The target is a bacterial addiction module antidote protein.

Target sequence: MKNHKSTSYEEGLMERLKSPEYAANYLKASLDDGIDNFLNALRDVAKAYSFSHVAKKTKLGRESLYKALSKKGNPSISTLNNVLHSVGLKLSVESK

Starting nanobody binder, numbered sequentially along the chain: QVQLQESGGGLVQPGGSLRLSCAASGTLSGIFSTGWYRQAPGKERELVASIFLLGLTSYAESVEGRFTISRDNVKNTLYLQMNSLKPEDTAMYYCRDNYRKSWGQGTQVTVSS

Every structure and binding change here is a computational prediction rather than an observation.

## Mutant 1

We swap p.Gly30Trp and p.Ser50Thr in the binder, and predicted binding is much stronger. In CDR1, Trp30 brushes the target's Tyr9, where glycine had no lasting contact. In CDR2, Thr50 keeps serine's hydrogen bond to target Asn37. Binder Phe32 also gains target Asn25 and Ala29, so CDR1 may be better seated, though we cannot credit either swap alone. This becomes our baseline.

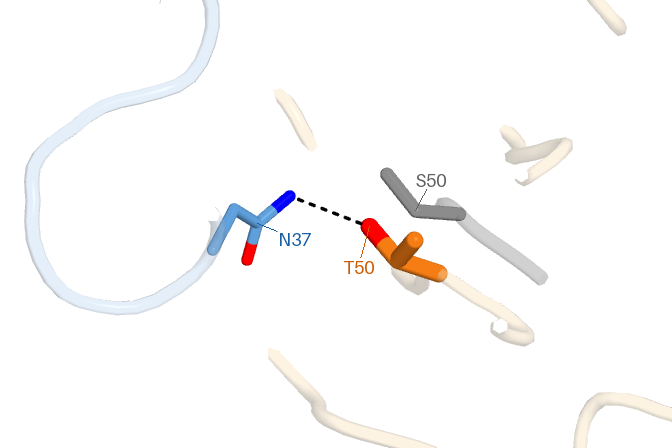
Here is p.Ser50Thr by target Asn37, with the old side chain gray, the new one orange and the target blue. Here and below, any dashes link polar atoms that lie close in one sampled model; the text counts only contacts that most of the models share.

## Mutant 2

With p.Ile31Ala and p.Phe32Leu in CDR1, computed binding goes down sharply. Ala31 reaches target Leu13 but loses isoleucine's backbone hydrogen bond to Tyr22. Phe32 covered the target's Tyr22, Asn25, Tyr26 and Ala29, whereas Leu32 meets only Leu13 and Tyr22, and the binder repositions. Smaller side chains probably fill this surface poorly. We keep the baseline.

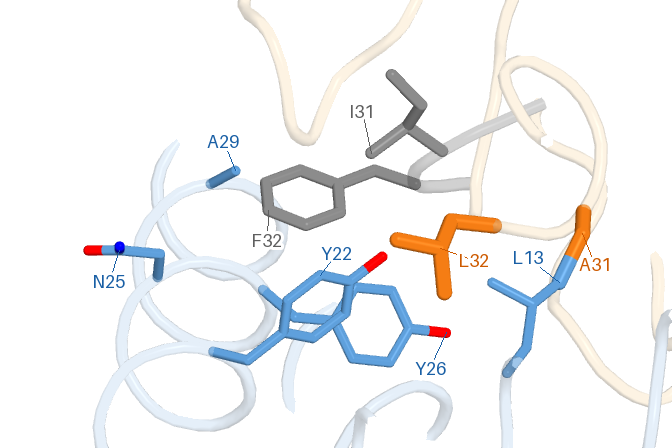
We see p.Ile31Ala and p.Phe32Leu with target Leu13, Tyr22, Asn25, Tyr26 and Ala29.

## Mutant 3

The CDR2 swap p.Phe52Asn is predicted to be very harmful, and we discard it. Phenylalanine lay against target Asn37, Asn40 and Ala41; with asparagine, the binder cannot be placed reliably. A small polar amide presumably cannot replace that broad ring.

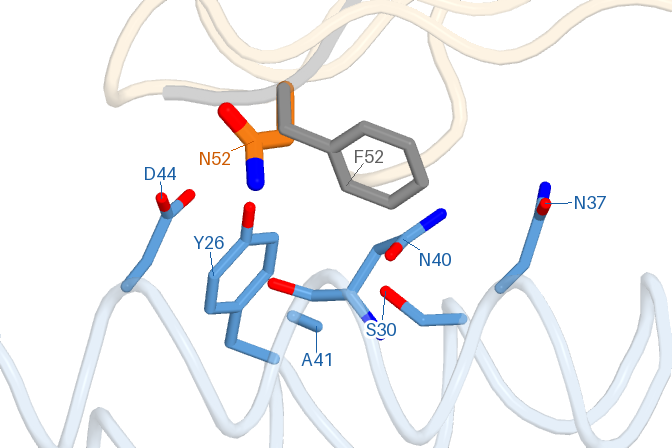
Overlaid on the earlier pose, p.Phe52Asn appears near target Asn37, Asn40 and Ala41.

## Mutant 4

For p.Leu53Thr, also in CDR2, the modelled interaction gets far weaker. Threonine retains the backbone hydrogen bonds to target Tyr26 and Asp44 and adds another bond to Tyr26, but loses leucine's contact with Tyr22. Nonpolar reach seems worth more here than an extra hydrogen bond. Leucine stays.

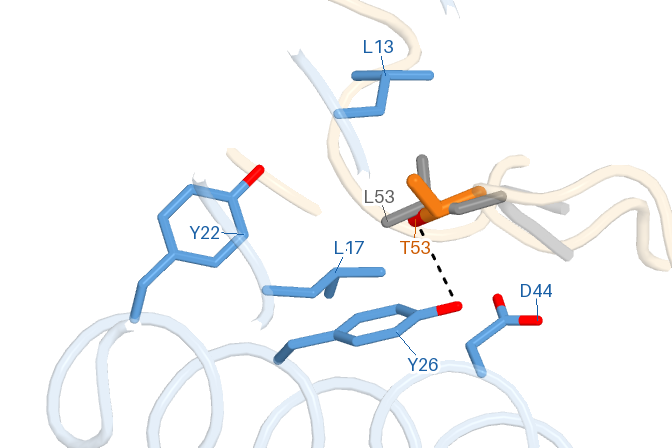
This is p.Leu53Thr among target Leu13, Tyr22, Tyr26 and Asp44.

## Mutant 5

Together, p.Ser33Phe in CDR1 and p.Lys101Tyr in CDR3 are predicted to be harmless, but no real help. Phe33 loses serine's faint contacts. Tyr101 trades a salt bridge with target Asp32 for packing against Asp32 and Ala29, plus a hydrogen bond to the Ala29 backbone. Binder Arg96 pairs with target Asp33, so gains and losses may cancel. Neither swap is kept.

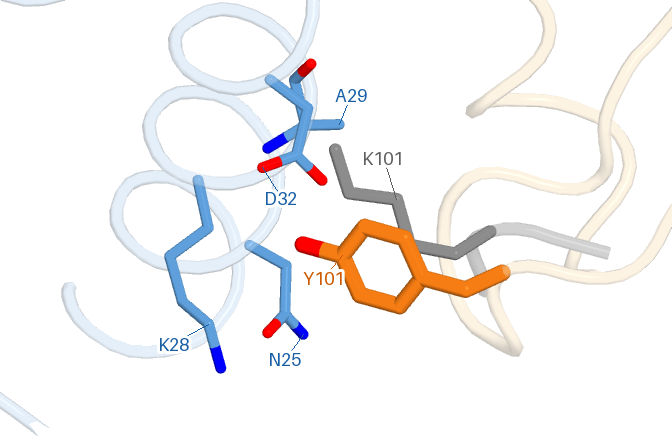
With the old binder overlaid on the new pose, p.Lys101Tyr appears beside target Ala29 and Asp32.

## Mutant 6

The CDR2 pair p.Phe52Glu and p.Leu56Tyr is computed to be highly unfavorable, and the baseline stands. Both original residues rested against target Asn40, and now no trustworthy placement emerges. Losing the ring at 52 is a plausible cause, as with asparagine, but Tyr56 may contribute.

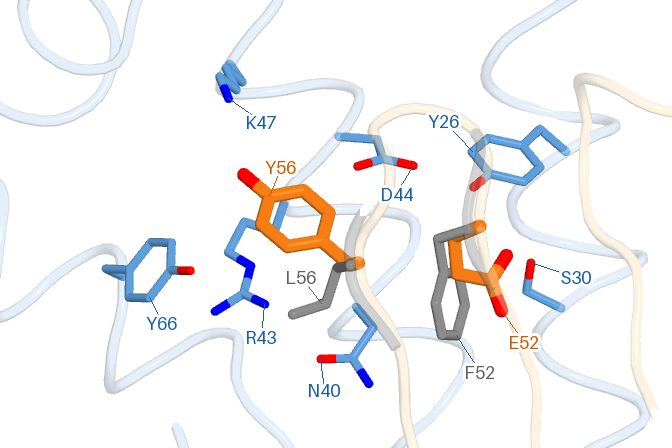
On the earlier pose, p.Phe52Glu and p.Leu56Tyr are drawn with target Asn40, Arg43 and Asp44.

## Mutant 7

When we make p.Thr34Leu in CDR1 and p.Asn98Gly in CDR3, computed binding goes up. Leu34 reaches target Tyr26, where threonine had no partner. Gly98 gives up asparagine's hydrogen bond to the target's Ala29 backbone and only grazes that residue. Binder Trp30 and Tyr99 pick up target Tyr22 and Asn25, respectively. Added packing may outweigh the lost bond, and both swaps enter the baseline.

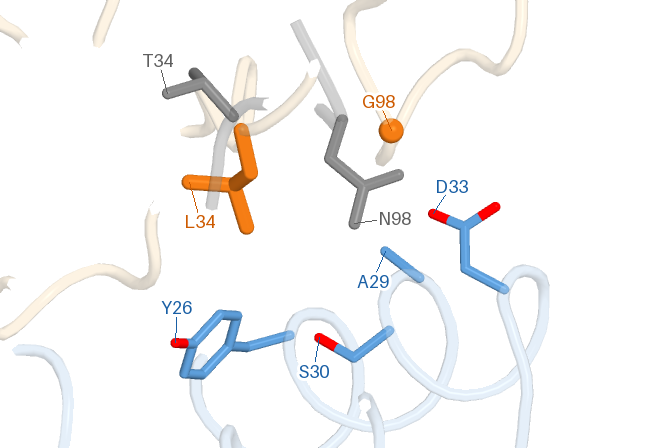
Target Tyr26, Ala29 and Asp33 accompany p.Thr34Leu and p.Asn98Gly.

## Mutant 8

Combining p.Leu53Ile and p.Gly98Asn makes predicted binding much weaker. The binder moves, and Ile53 touches target Tyr9 and Tyr26 without leucine's backbone hydrogen bonds. Asn98 finds no partner, while framework residues Tyr37 and Leu47 let go of target Asp33. The disruption thus spreads beyond the swaps, and we drop both.

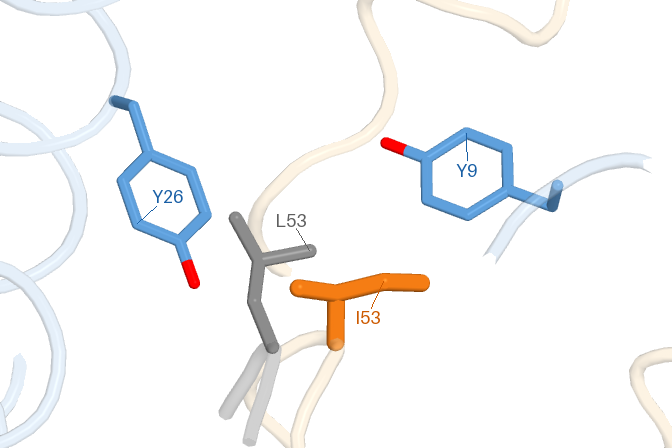
We see p.Leu53Ile near target Tyr9 and Tyr26, with the old binder overlaid on the new pose.

## Mutant 9

Next come p.Leu53Met and, in CDR3, p.Tyr99Arg, and the modelled interaction gets weaker. Methionine preserves leucine's contacts and adds target Leu17. Arg99, however, loses tyrosine's contact with target Asn25, and binder Trp30 leaves target Tyr22. Those losses may explain the decline, though methionine is not cleared. The baseline is unchanged.

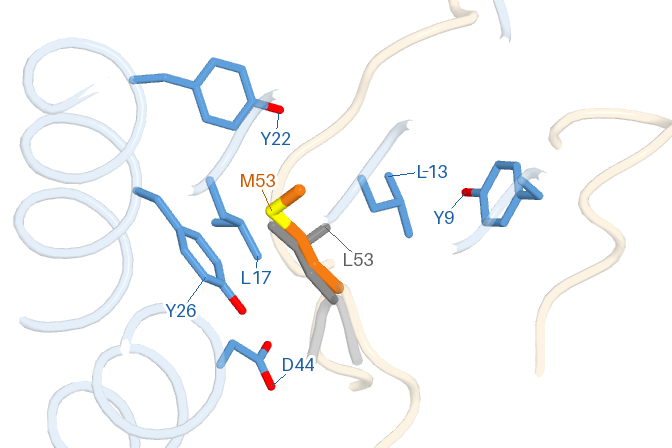
Here p.Leu53Met sits among target Leu13, Leu17, Tyr22 and Tyr26.

## Mutant 10

On its own, p.Leu34Tyr is computed to be unfavorable. Leucine leaned against target Tyr26, while tyrosine holds no consistent contact. The longer, rigid side chain probably fits this spot less well, so we retain leucine.

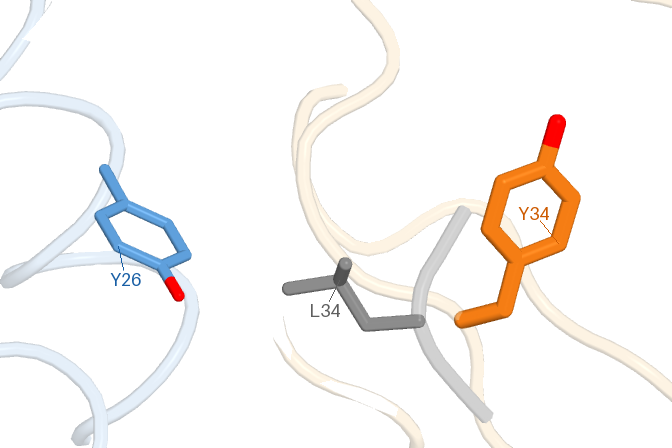
This view shows p.Leu34Tyr and target Tyr26.

## Mutant 11

The swap p.Ser33Val is predicted to be helpful. Neither serine nor valine maintains a target contact, but neighboring Phe32 regains target Ala29. The effect looks indirect, perhaps because the branched valine steadies CDR1. Val33 joins the baseline.

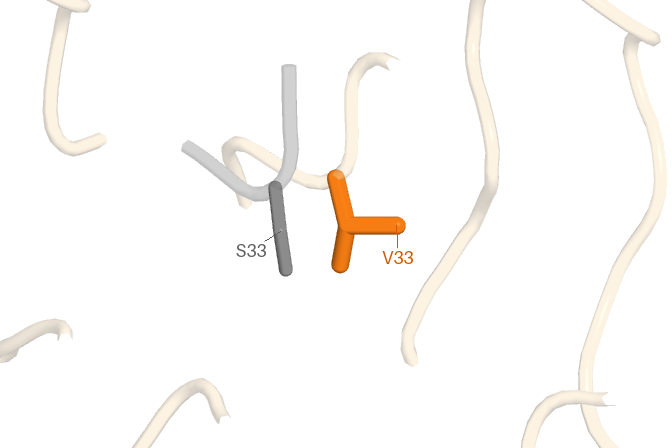
Here is p.Ser33Val, with no target residue near enough to draw.

## Mutant 12

With p.Phe32Ser, predicted binding is far weaker. The ring spanned target Tyr22, Asn25, Tyr26 and Ala29, whereas serine only skims the two tyrosines. Binder Leu34 also loses target Tyr26. This single swap suggests that position 32 needs a broad nonpolar face, and Phe32 stays.

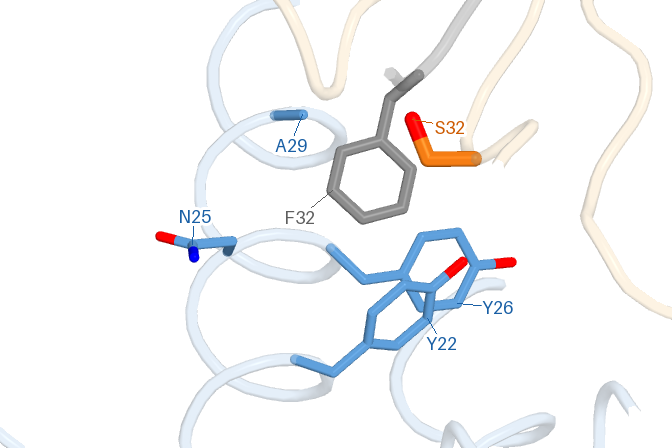
Target Tyr22, Asn25, Tyr26 and Ala29 frame p.Phe32Ser.

## Mutant 13

Computed binding goes down steeply with p.Leu54Ile in CDR2. Isoleucine keeps target Met14, Leu17, Lys47 and Asp44, including the backbone hydrogen bond to Asp44, but misses Leu13. Binder Arg96 also loses its salt bridge to target Asp32. Branching closer to the backbone may spoil the fit, so we keep leucine.

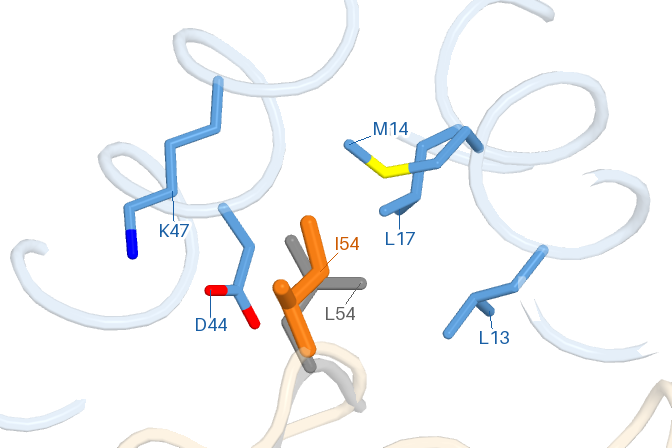
We see p.Leu54Ile with target Leu13, Met14, Leu17, Asp44 and Lys47.

## Mutant 14

Now p.Leu53Ile comes alone, and it is computed to be strongly unfavorable. Isoleucine holds all of leucine's contacts and adds target Leu17, so its own contacts do not explain the drop. Binder Trp30, Phe32 and Leu34 each lose a partner, hinting that CDR1 is disturbed. The baseline holds.

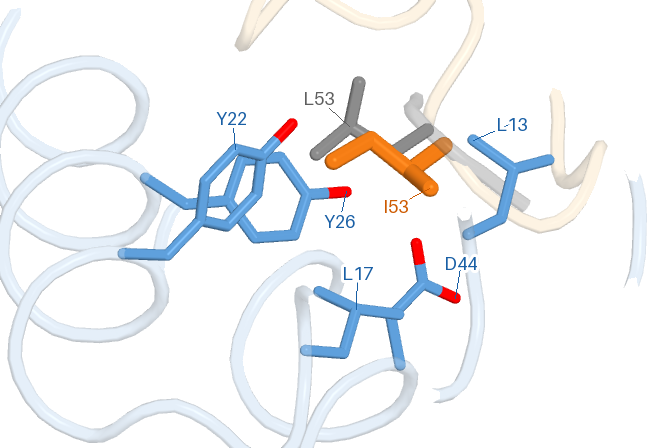
This is p.Leu53Ile among target Leu13, Leu17, Tyr22 and Tyr26.

## Mutant 15

Under p.Phe32Ile and p.Leu53Ala, the modelled interaction gets much weaker. Ile32 loses target Asn25 and Ala29, Ala53 falls short of target Tyr22, and the binder settles differently. Both swaps remove bulk around the target's tyrosines, which likely loosens the packing. We take neither.

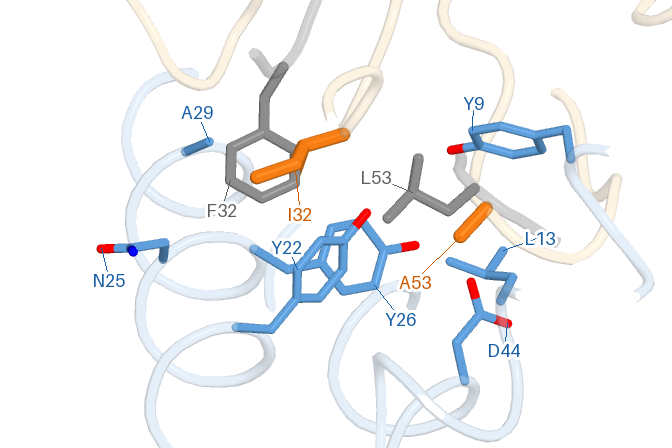
Here p.Phe32Ile and p.Leu53Ala appear with target Tyr22, Asn25, Tyr26 and Ala29.

## Mutant 16

For p.Trp30Leu with p.Thr50Ser, predicted binding is essentially unchanged. Leu30 keeps target Tyr22 and exchanges Glu21 for Asn25, while Ser50 still hydrogen-bonds to target Asn37. A nonpolar side chain at 30 and a hydroxyl at 50 may be enough. We stay with the baseline.

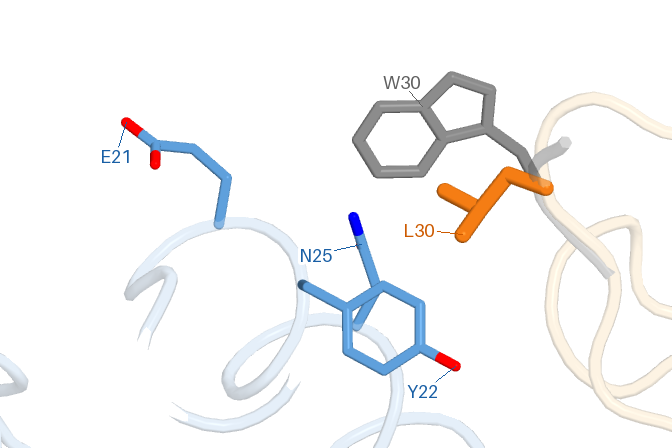
This view shows p.Trp30Leu beside target Glu21, Tyr22 and Asn25.

## Mutant 17

The pairing of p.Leu53Ile with p.Leu56Phe is predicted to be harmless. Ile53 again adds target Leu17, and Phe56 rests against target Asn40 as leucine did. This time CDR1 keeps its contacts. Since Ile53 alone is so costly, Phe56 appears to compensate, perhaps through its larger surface. With no net gain, the baseline remains.

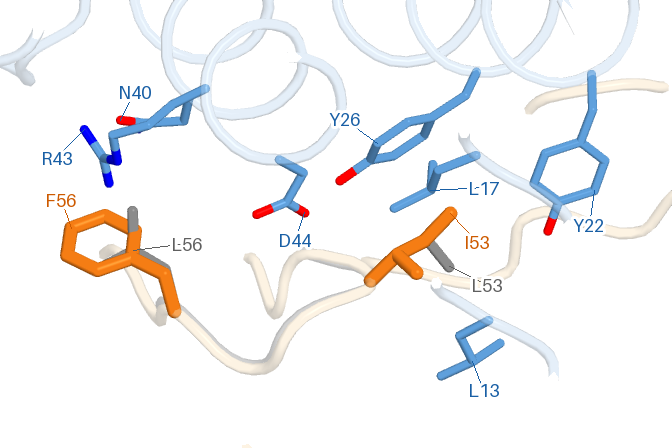
Target Leu17, Tyr22, Tyr26 and Asn40 are drawn with p.Leu53Ile and p.Leu56Phe.

## Mutant 18

We try p.Tyr99Glu, and computed binding goes down. Glutamate loses tyrosine's contact with target Asn25, the binder shifts, and its Phe32 leaves target Ala29. As with arginine, a flexible charged chain seems a poor substitute for the ring. Tyr99 stays.

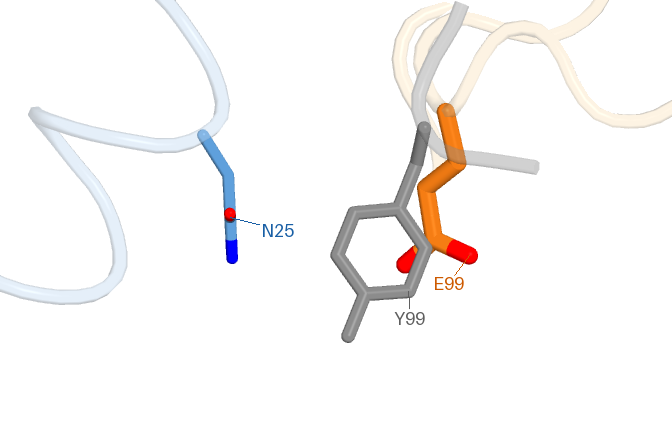
Here is p.Tyr99Glu with target Asn25.

## Mutant 19

The swaps p.Phe32Ile and p.Tyr99His are predicted to be very harmful. His99 preserves the contact with target Asn25, but Ile32 misses target Ala29, and binder Trp30 loses target Glu21. The other replacements of Phe32 make isoleucine the likelier cause, although histidine is untested alone. We drop both.

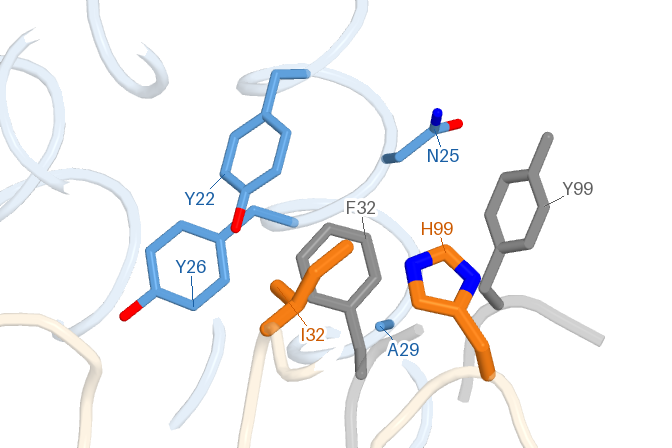
We see p.Phe32Ile and p.Tyr99His with target Tyr22, Asn25, Tyr26 and Ala29.

## What the target wants

The best design is mutant 11, carrying p.Gly30Trp, p.Ser33Val, p.Thr34Leu, p.Ser50Thr and p.Asn98Gly. Its predicted binding is far stronger than at the start, and its interface is modelled with confidence.

Final sequence: QVQLQESGGGLVQPGGSLRLSCAASGTLSWIFVLGWYRQAPGKERELVATIFLLGLTSYAESVEGRFTISRDNVKNTLYLQMNSLKPEDTAMYYCRDGYRKSWGQGTQVTVSS

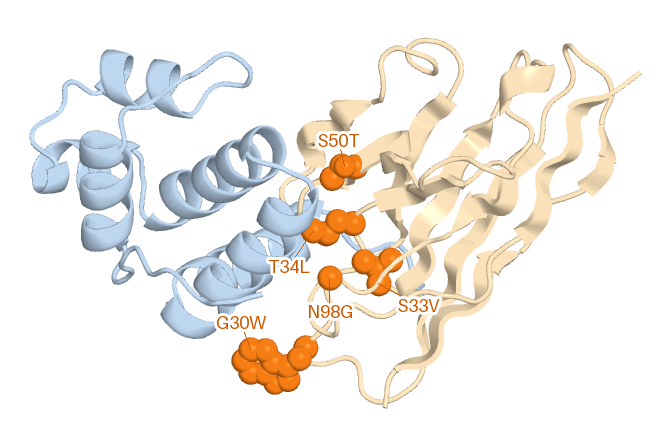
The whole final complex shows the target in pale blue, the binder in pale orange and the changed side chains as orange spheres.

The predictions favor well-fitted nonpolar side chains against the target's helices. Binder Phe32 covers target Tyr22, Asn25, Tyr26 and Ala29, and binder Phe52 covers target Asn37, Asn40 and Ala41. Binder Leu53 and Leu54 fill the patch around target Leu13 while their backbones hydrogen-bond to target Asp44.

Around this core, the predictions favor tryptophan or possibly leucine at binder position 30, valine at 33, leucine at 34 and tyrosine at 99. A hydroxyl at 50 serves target Asn37, while binder Tyr37, Arg96 and Lys101 meet the target's acidic Asp32 and Asp33.

They argue against shrinking either phenylalanine, placing threonine at 53, tyrosine at 34 or a charge at 99. Even isoleucine is costly at 54, and at 53 it is tolerated only alongside Phe56. For this target, side-chain shape appears to matter as much as hydrophobicity.